Student: The target is a Dabb family protein from Segeticoccus rhizosphaerae, and the binder is a nanobody, numbered sequentially along its chain.

Target: MTIRHIVLFRLREGVSHDDPRVAEAVAGSAGLRTTVPGGEDWRIGADTSGREVSADFGGVGDFETPAVLRAFLTHPDHVAAADRWTRIAVWTVCDLEIPSR

Starting design: QVQLVESGGGPVEAGGSLRLSCAASGRSLDDYTFAWFRQAPGKEREFLSVLFWSSGTTSIADSVKGRFTMSRDPAKITVYLQMNGLKPEDTAVYYCAAWNDYGYDGVKRPDLYKDWGQGTQVTVSS

This is the structural model for those sequences.
């Protein structure tokens, strides 16, 4: 059962997009696709639309099984990345079941 | 749901060490997050540490980093809190908590943990 993991980040009040901690958090999350097995198609990027309902950043990745997603989320590199984000942002998650190949 | 039983608390002199244990019951803990909290008299519960059961990965609160370490023994289905360099301000009731989820965003929030031990008292004398 393939899981599409979606995360939307909103920066906390008073945190500027230019804050060095934002660049650090984005880079740490972007690196997970190379350091965490099973997360190779994980991607993160800044919002480009600027709509009233837009988050500030979004991430998405497809994980072969729920167990692979769990291993990704609990991997030490992911835990370090989440710790950086929690200092500067809040986020919400949506995990979709999608067809396996 | 898991049942949690803490042990290992007690009196200790400043500078001393204690290891708290939290025995868990359950057959499938792979989705579980375990945490230690403490509560001093008249204060709110303070997050200390978290362990994700599936990976064994831990994170420690800044306030006790370098002094406290969390670990597990999968064979005994037990999590531990090793406390070194204890100070009088560490005096509190220490709680083990568990949550059937593994998202980091909620790990510091006591209200998300559904299973709690009854607590073990740690008293650090000067």
């Amino acid at each position: 059962m393939t899981i599409r993991h979606i995360v939307l980040f909103r920066l906390r009040e008073g945190v500027s997009h230019d804050d060095p901690r934002v660049a650090e958090a984005v880079a740490g999350s972007a690196g997970l696709r190379t350091t965490v097995p099973g997360g190779e198609d994980w991607r993160i990027g800044a919002d480009t639309s600027g709509r009233e309902v837009s988050a500030d950043f979004g991430g998405v990745g497809d994980f072969e099984t729920p167990a692979v997603l769990r291993a990704f989320l609990t991997h030490p590199d992911h835990v370090a990345a989440a710790d950086r984000w929690t200092r500067i942002a809040v986020w919400t998650v949506c995990d979709l079941e999608i067809p396996s190949r | 749901q898991v049942q949690l039983v803490e042990s290992g608390g007690g009196p200790v002199e400043a500078g001393g060490s204690l290891r708290l244990s939290c025995a868990a019951s359950g057959r499938s803990l792979d989705d579980y997050t375990f945490a230690w909290f403490r509560q001093a008299p008249g204060k709110e519960r303070e997050f200390l540490s978290v362990l994700f059961w599936s990976s064994g990965t831990t994170s420690i609160a800044d306030s006790v980093k370098g002094r406290f370490t969390m670990s597990r023994d999968p064979a005994k289905i037990t999590v531990y809190l090793q406390m070194n360099g204890l100070k009088p301000e560490d005096t509190a009731v220490y709680y083990c908590a568990a949550w059937n989820d593994y998202g980091y965003d909620g790990v510091k929030r006591p209200d998300l943990y559904k299973d709690w031990g009854q607590g073990t008292q740690v008293t650090v004398s000067s």

How does the nanobody sit?

Tutor: Every structure and binding effect here is a prediction; none of these binders has been made or tested. The nanobody lies mostly against a helical surface. In CDR1, D31 forms a salt bridge with target R70. In CDR2, F52 rests on target T74 and V79, while S55 and T57 hydrogen-bond to T74. In CDR3, Y102 covers target R70, L73 and T74, Y104 contacts V79, A82 and D83, and D105 reaches W91 on a strand. Framework D62 pairs with target R87.

Student: What happens with S54→L and S55→P in CDR2, plus D105→Q in CDR3?

Tutor: This mutant is predicted to strengthen binding greatly, and it becomes the working design. L54 packs against target R70, which serine only grazed. P55 gives up serine's hydrogen bonds to T74 but rests on both R70 and T74. Q105 has less contact with target W91 than aspartate had. The pose also shifts: binder Y104 moves from target V79 and A82 to V7, L73 and H78, and the D62 salt bridge opens. Covering the hydrocarbon stretch of R70 may help, but this mutant alone cannot divide the credit.

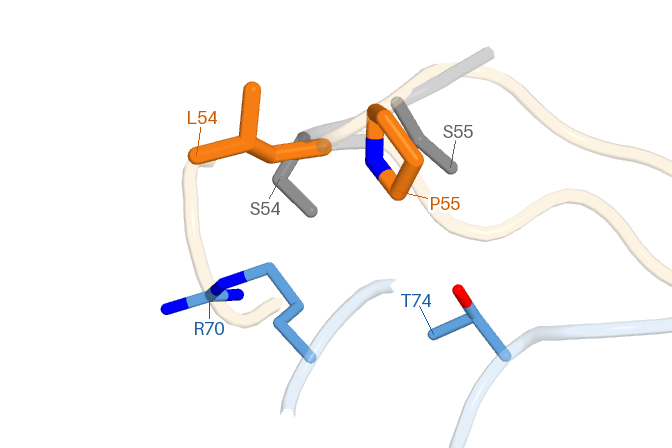
S54→L and S55→P beside target R70 and T74, with old side chains gray, new ones orange and target residues blue. Each close-up shows one of several predicted models, with close polar atoms joined by dashes; the text counts only contacts that most of the models share.

Student: What about F52→V in CDR2, with Y102→W and V107→A in CDR3?

Tutor: Binding is predicted to weaken sharply. F52 and Y102 had both packed around target T74, and V107 lightly touched V79. The mutant has no reliable pose, so its new contacts are unknown and no single substitution can be blamed.

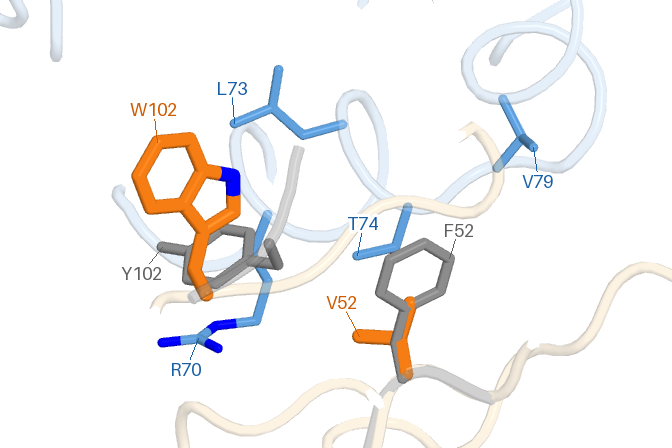
F52→V and Y102→W with target R70, L73, T74 and V79.

Student: And F52→H, G103→W and V107→I?

Tutor: Again the prediction is much weaker binding, with no trustworthy placement. Histidine puts a more polar ring where F52 met target T74 and V79, and tryptophan adds bulk where G103 skimmed L73 and H78. Either could matter, as could reshaping V107.

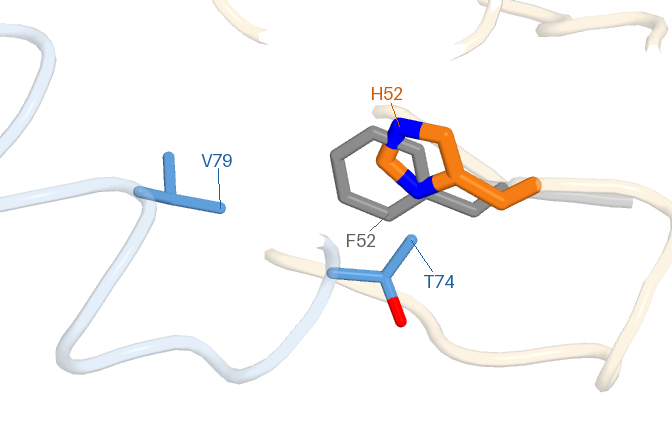
F52→H near target T74 and V79.

Student: Suppose only L54→S is made, restoring the original residue.

Tutor: That is predicted to weaken binding. Serine just brushes target R70 and T74, whereas leucine packed on R70, and binder Y104 loses contact with target V7 and W91. This isolates a contribution from L54, probably through its nonpolar contact with the arginine.

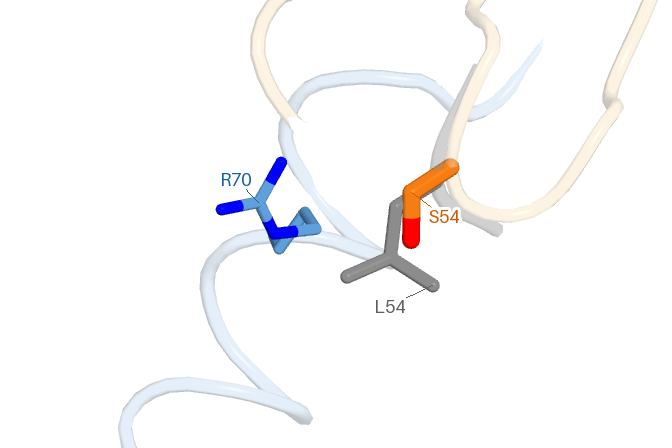
L54→S next to target R70.

Student: What does Y104→F do in CDR3?

Tutor: It is predicted to strengthen binding, so the working design takes it on. Tyrosine packed against target V7, F9, L73, H78 and W91, with a backbone hydrogen bond to W91. Phenylalanine only grazes W91, while neighboring Q105 gains a hydrogen bond to that residue's backbone. Dropping the hydroxyl may let the loop settle differently, but the contacts do not fully explain the gain.

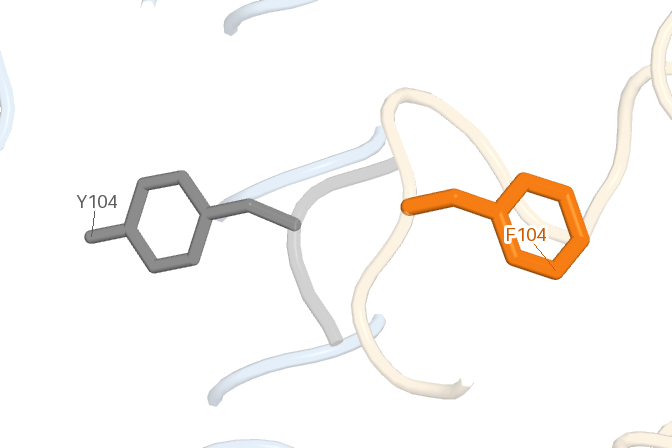
Y104→F, with no target residue near enough to be drawn.

Student: How does L54→S fare with F104 in place?

Tutor: Here it is expected to weaken binding severely. Packing on target R70 again dwindles to a light touch, and new contacts from binder F104 to target L73 and H78 do not compensate. Leucine is favored in both backgrounds.

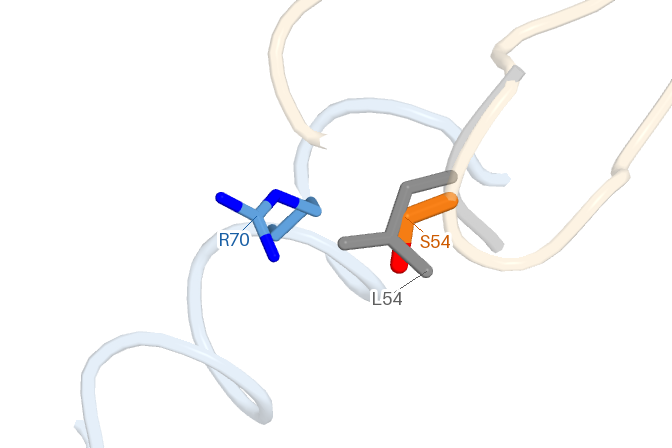
L54→S beside target R70.

Student: What if F52→E, Y102→D and V107→I are combined?

Tutor: A large weakening of binding is predicted, and no dependable pose emerges. Two rings that covered target R70, L73, T74 and V79 become carboxylates, which are costly to bury. That is a plausible cause, though V107 changes too.

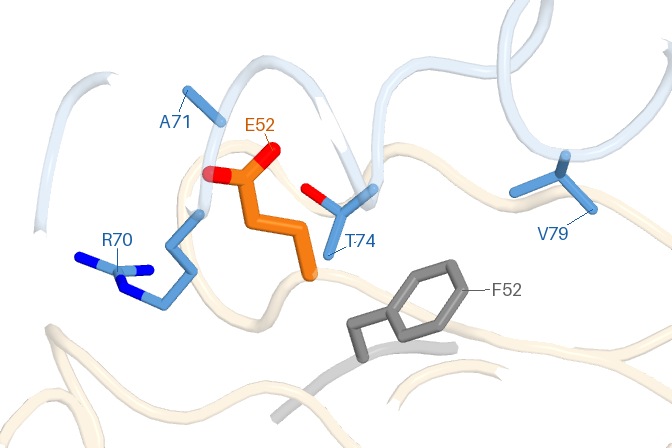
F52→E with target R70, A71, T74 and V79.

Student: And V107→T by itself?

Tutor: Even this is predicted to weaken binding greatly, leaving the pose uncertain. Valine hardly touches target V79, so direct contact explains little. Threonine swaps a methyl for a hydroxyl, which might disturb how CDR3 packs on itself. It also means the earlier mutants that altered V107 cannot simply be blamed on their aromatic changes.

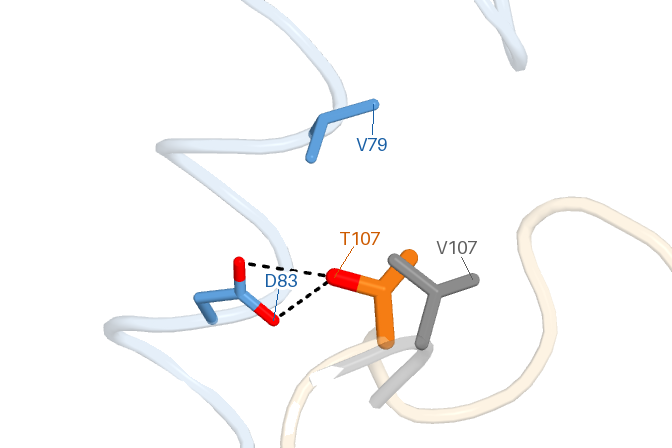
V107→T near target V79 and D83.

Student: How about Y102→W alone?

Tutor: The prediction is that it weakens binding. Tryptophan keeps target R70 and L73 but loses T74. Binder Q105 also loses its packing and hydrogen bond with target W91, although F104 gains contact with H78 and W91. The larger ring seems to fit less well and to disturb the loop beyond it.

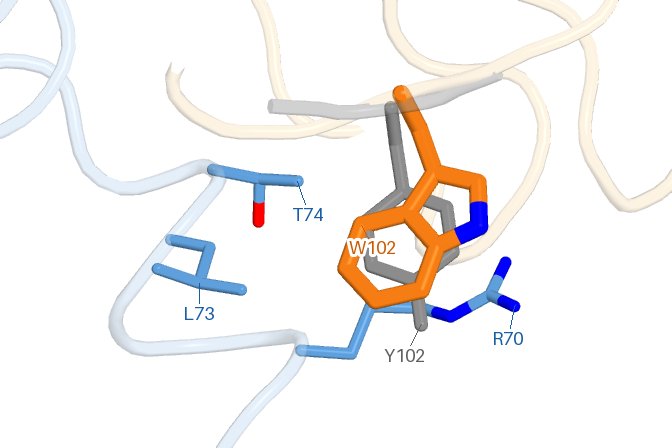
Y102→W against target R70, L73 and T74.

Student: What comes of R109→F in CDR3?

Tutor: Predicted binding weakens markedly. Arginine packed on target T86 and hydrogen-bonded to it, despite lying near the similarly charged R12. Phenylalanine removes that charge and packs on T86 and R87, and the backbone of binder G106 now bonds to T86. However, Q105 loses its bond to the target W91 backbone. Any relief from repulsion apparently counts for less than what is disrupted.

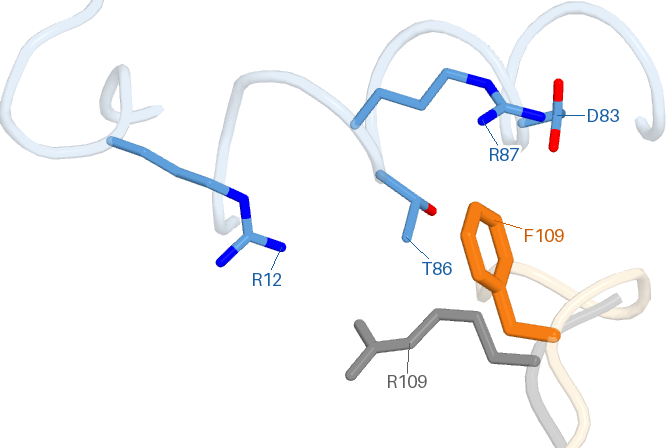
R109→F among target R12, D83, T86 and R87.

Student: And L112→K, further along CDR3?

Tutor: This substitution is predicted to strengthen binding and joins the working design. Neither residue makes steady contact with the target, and binder R109 even loses its hydrogen bond to target T86. Lysine may suit an exposed position better, but the contacts offer no explanation.

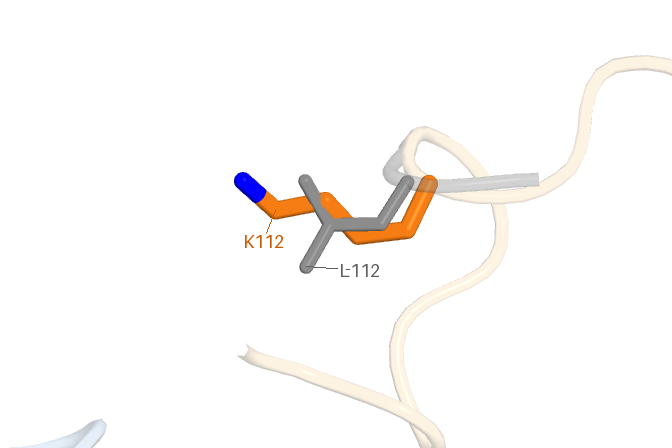
L112→K, with no target residue within drawing range.

Student: Back in CDR2, what does T57→L do?

Tutor: It weakens predicted binding substantially. Threonine hydrogen-bonded to both the side chain and backbone of target T74. Leucine merely packs there, and binder P55 loses its own contact with T74. This spot appears to need a small polar group.

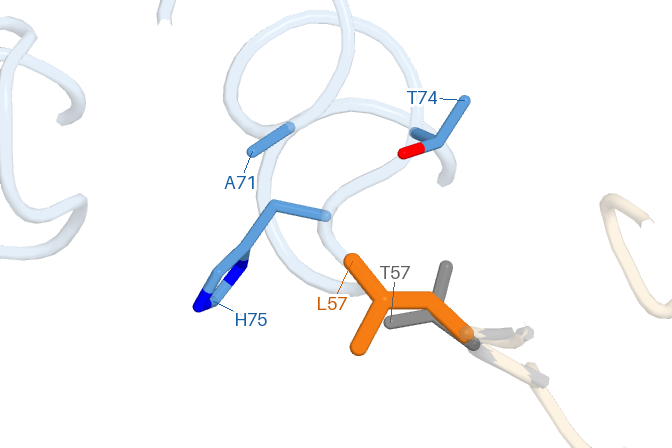
T57→L beside target A71, T74 and H75.

Student: What about F52→S, L54→A and S59→D, all in CDR2?

Tutor: Together they are predicted to weaken binding drastically, and the mutant cannot be placed reliably. The first two shrink side chains that covered target T74, V79 and R70, and the third puts a charge where serine met nonpolar V79. Each is a possible cause.

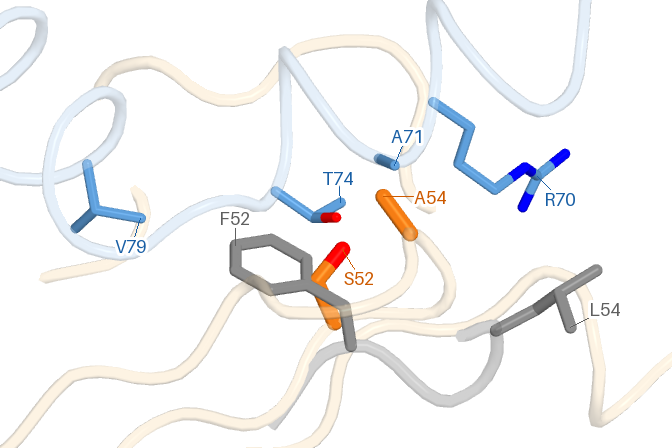
F52→S and L54→A with target R70, A71, T74 and V79.

Student: What if position 59 alone changes, as S59→Q?

Tutor: Much weaker binding is predicted. Glutamine packs on target V79 just as serine did, so no lost contact accounts for it. The longer side chain may be hard to accommodate.

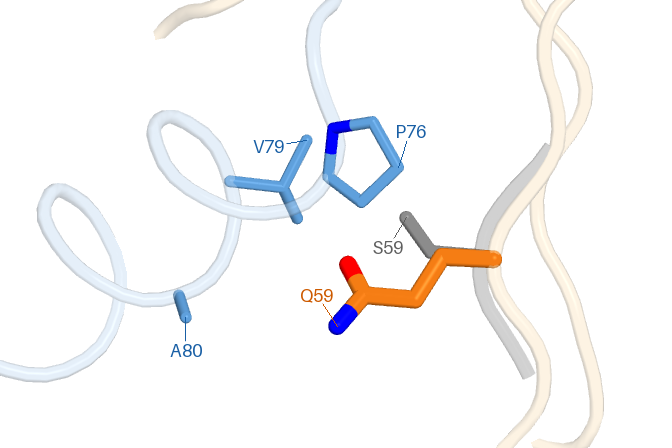
S59→Q near target P76, V79 and A80.

Student: How does G106→S in CDR3 turn out?

Tutor: It is expected to weaken binding, even though serine packs on target T86, which glycine only brushed. Glycine allows backbone angles that other residues resist, and the loop may rely on that freedom.

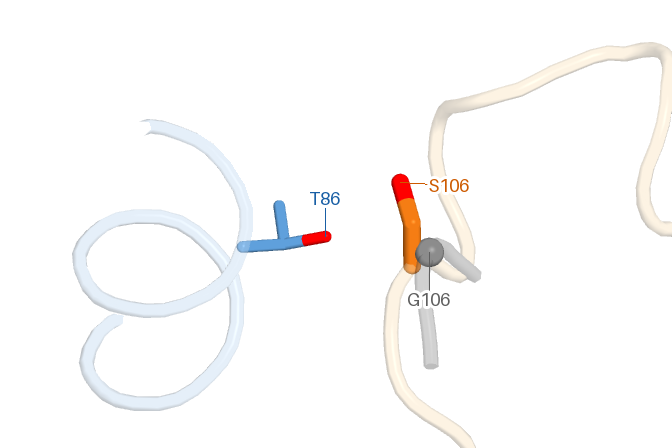
G106→S next to target T86.

Student: And S59→L?

Tutor: This is predicted to weaken binding considerably. Leucine keeps target V79 and adds P76, which looks like a good nonpolar match. Since both glutamine and leucine fare poorly, size is a likelier problem than polarity.

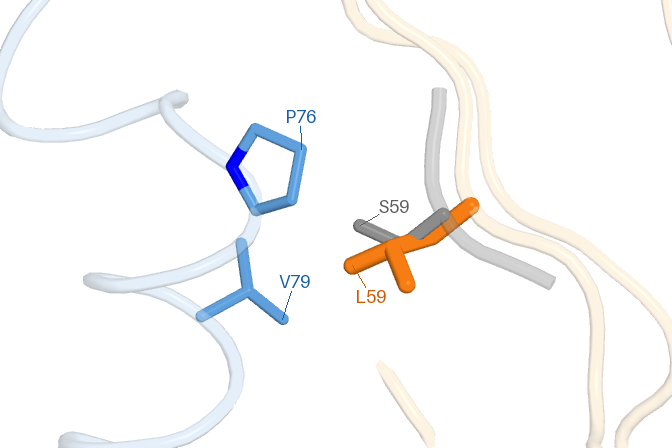
S59→L against target P76 and V79.

Student: What follows from K108→E in CDR3?

Tutor: The charge reversal is predicted to weaken binding. Lysine packed on target D83 and formed a salt bridge with it; glutamate, presumably repelled, makes no lasting contact. The pose shifts, and binder D30, L54 and P55 all lose their hold on target R70. New contacts from L54 to T74, T57 to V79 and D62 to R87 do not make up the difference.

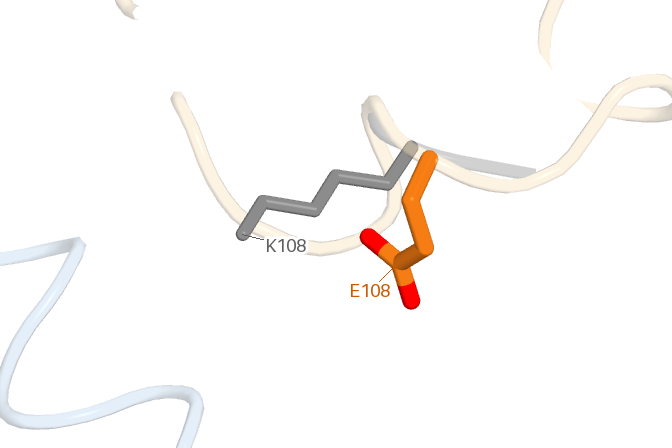
K108→E, with no target residue close enough to show.

Student: What does Q105→V do?

Tutor: The model predicts that it weakens binding greatly. Valine retains glutamine's packing on target T86 and W91, but its side chain cannot supply the hydrogen bond that glutamine makes to the A89 backbone in the working design. That bond probably helps fasten CDR3 to the strand.

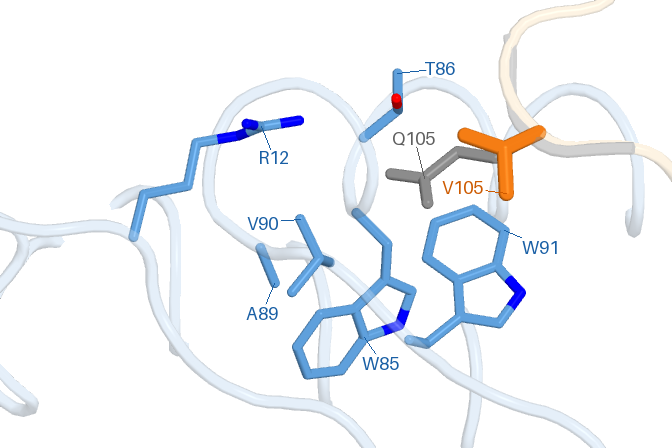
Q105→V near target T86, A89, V90 and W91.

Student: And Q105→Y?

Tutor: It too is predicted to weaken binding, though less than valine. Tyrosine packs on target F9, A82, W85 and W91, but gives up T86 and the bond to A89. The broader packing may partly offset the missing bond.

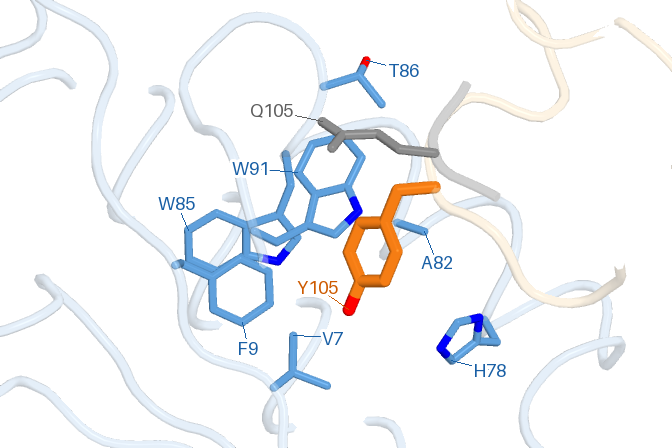
Q105→Y among target F9, A82, W85, T86 and W91.

Student: Which design comes out best overall?

Tutor: The one carrying S54→L, S55→P, Y104→F, D105→Q and L112→K. It is predicted to bind much more strongly than the starting design, and its interface is modelled with confidence.

Final design: QVQLVESGGGPVEAGGSLRLSCAASGRSLDDYTFAWFRQAPGKEREFLSVLFWLPGTTSIADSVKGRFTMSRDPAKITVYLQMNGLKPEDTAVYYCAAWNDYGFQGVKRPDKYKDWGQGTQVTVSS

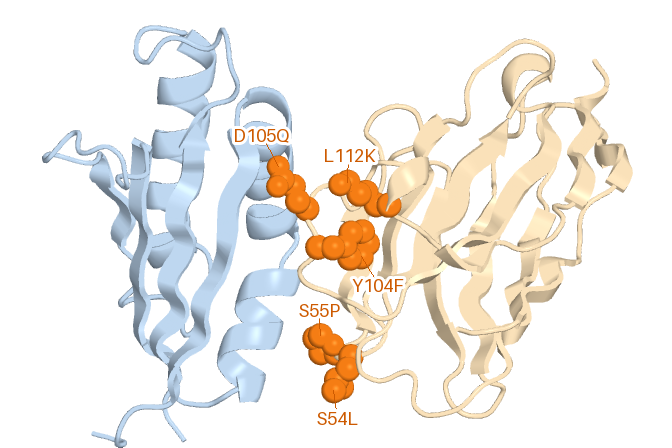
The whole final complex, with the target pale blue, the binder pale orange and side chains that differ from the start as orange spheres.

Student: So what does this target want from a binder?

Tutor: The predictions favor close cover of the helical patch at target R70, L73, T74 and V79. Around R70, that means leucine at binder position 54 and tyrosine at 102, alongside the D31 salt bridge and a backbone hydrogen bond from D30. F52 and P55 complete the cover, though neither is changed on its own.

They also favor specific polar partners: T57 for target T74, a positive side chain at 108 for D83, and glutamine at 105 for the A89 backbone beside W91. Binder positions 59 and 106 do best small. F104, V107, R109 and K112 are preferred over the alternatives tried, for reasons the contacts only partly reveal.

The changes to avoid are shrinking L54, enlarging S59 or Y102, placing a negative charge opposite target D83, and trading the hydrogen bonds of T57 or Q105 for packing. On this surface, extra contact alone does not reliably strengthen predicted binding.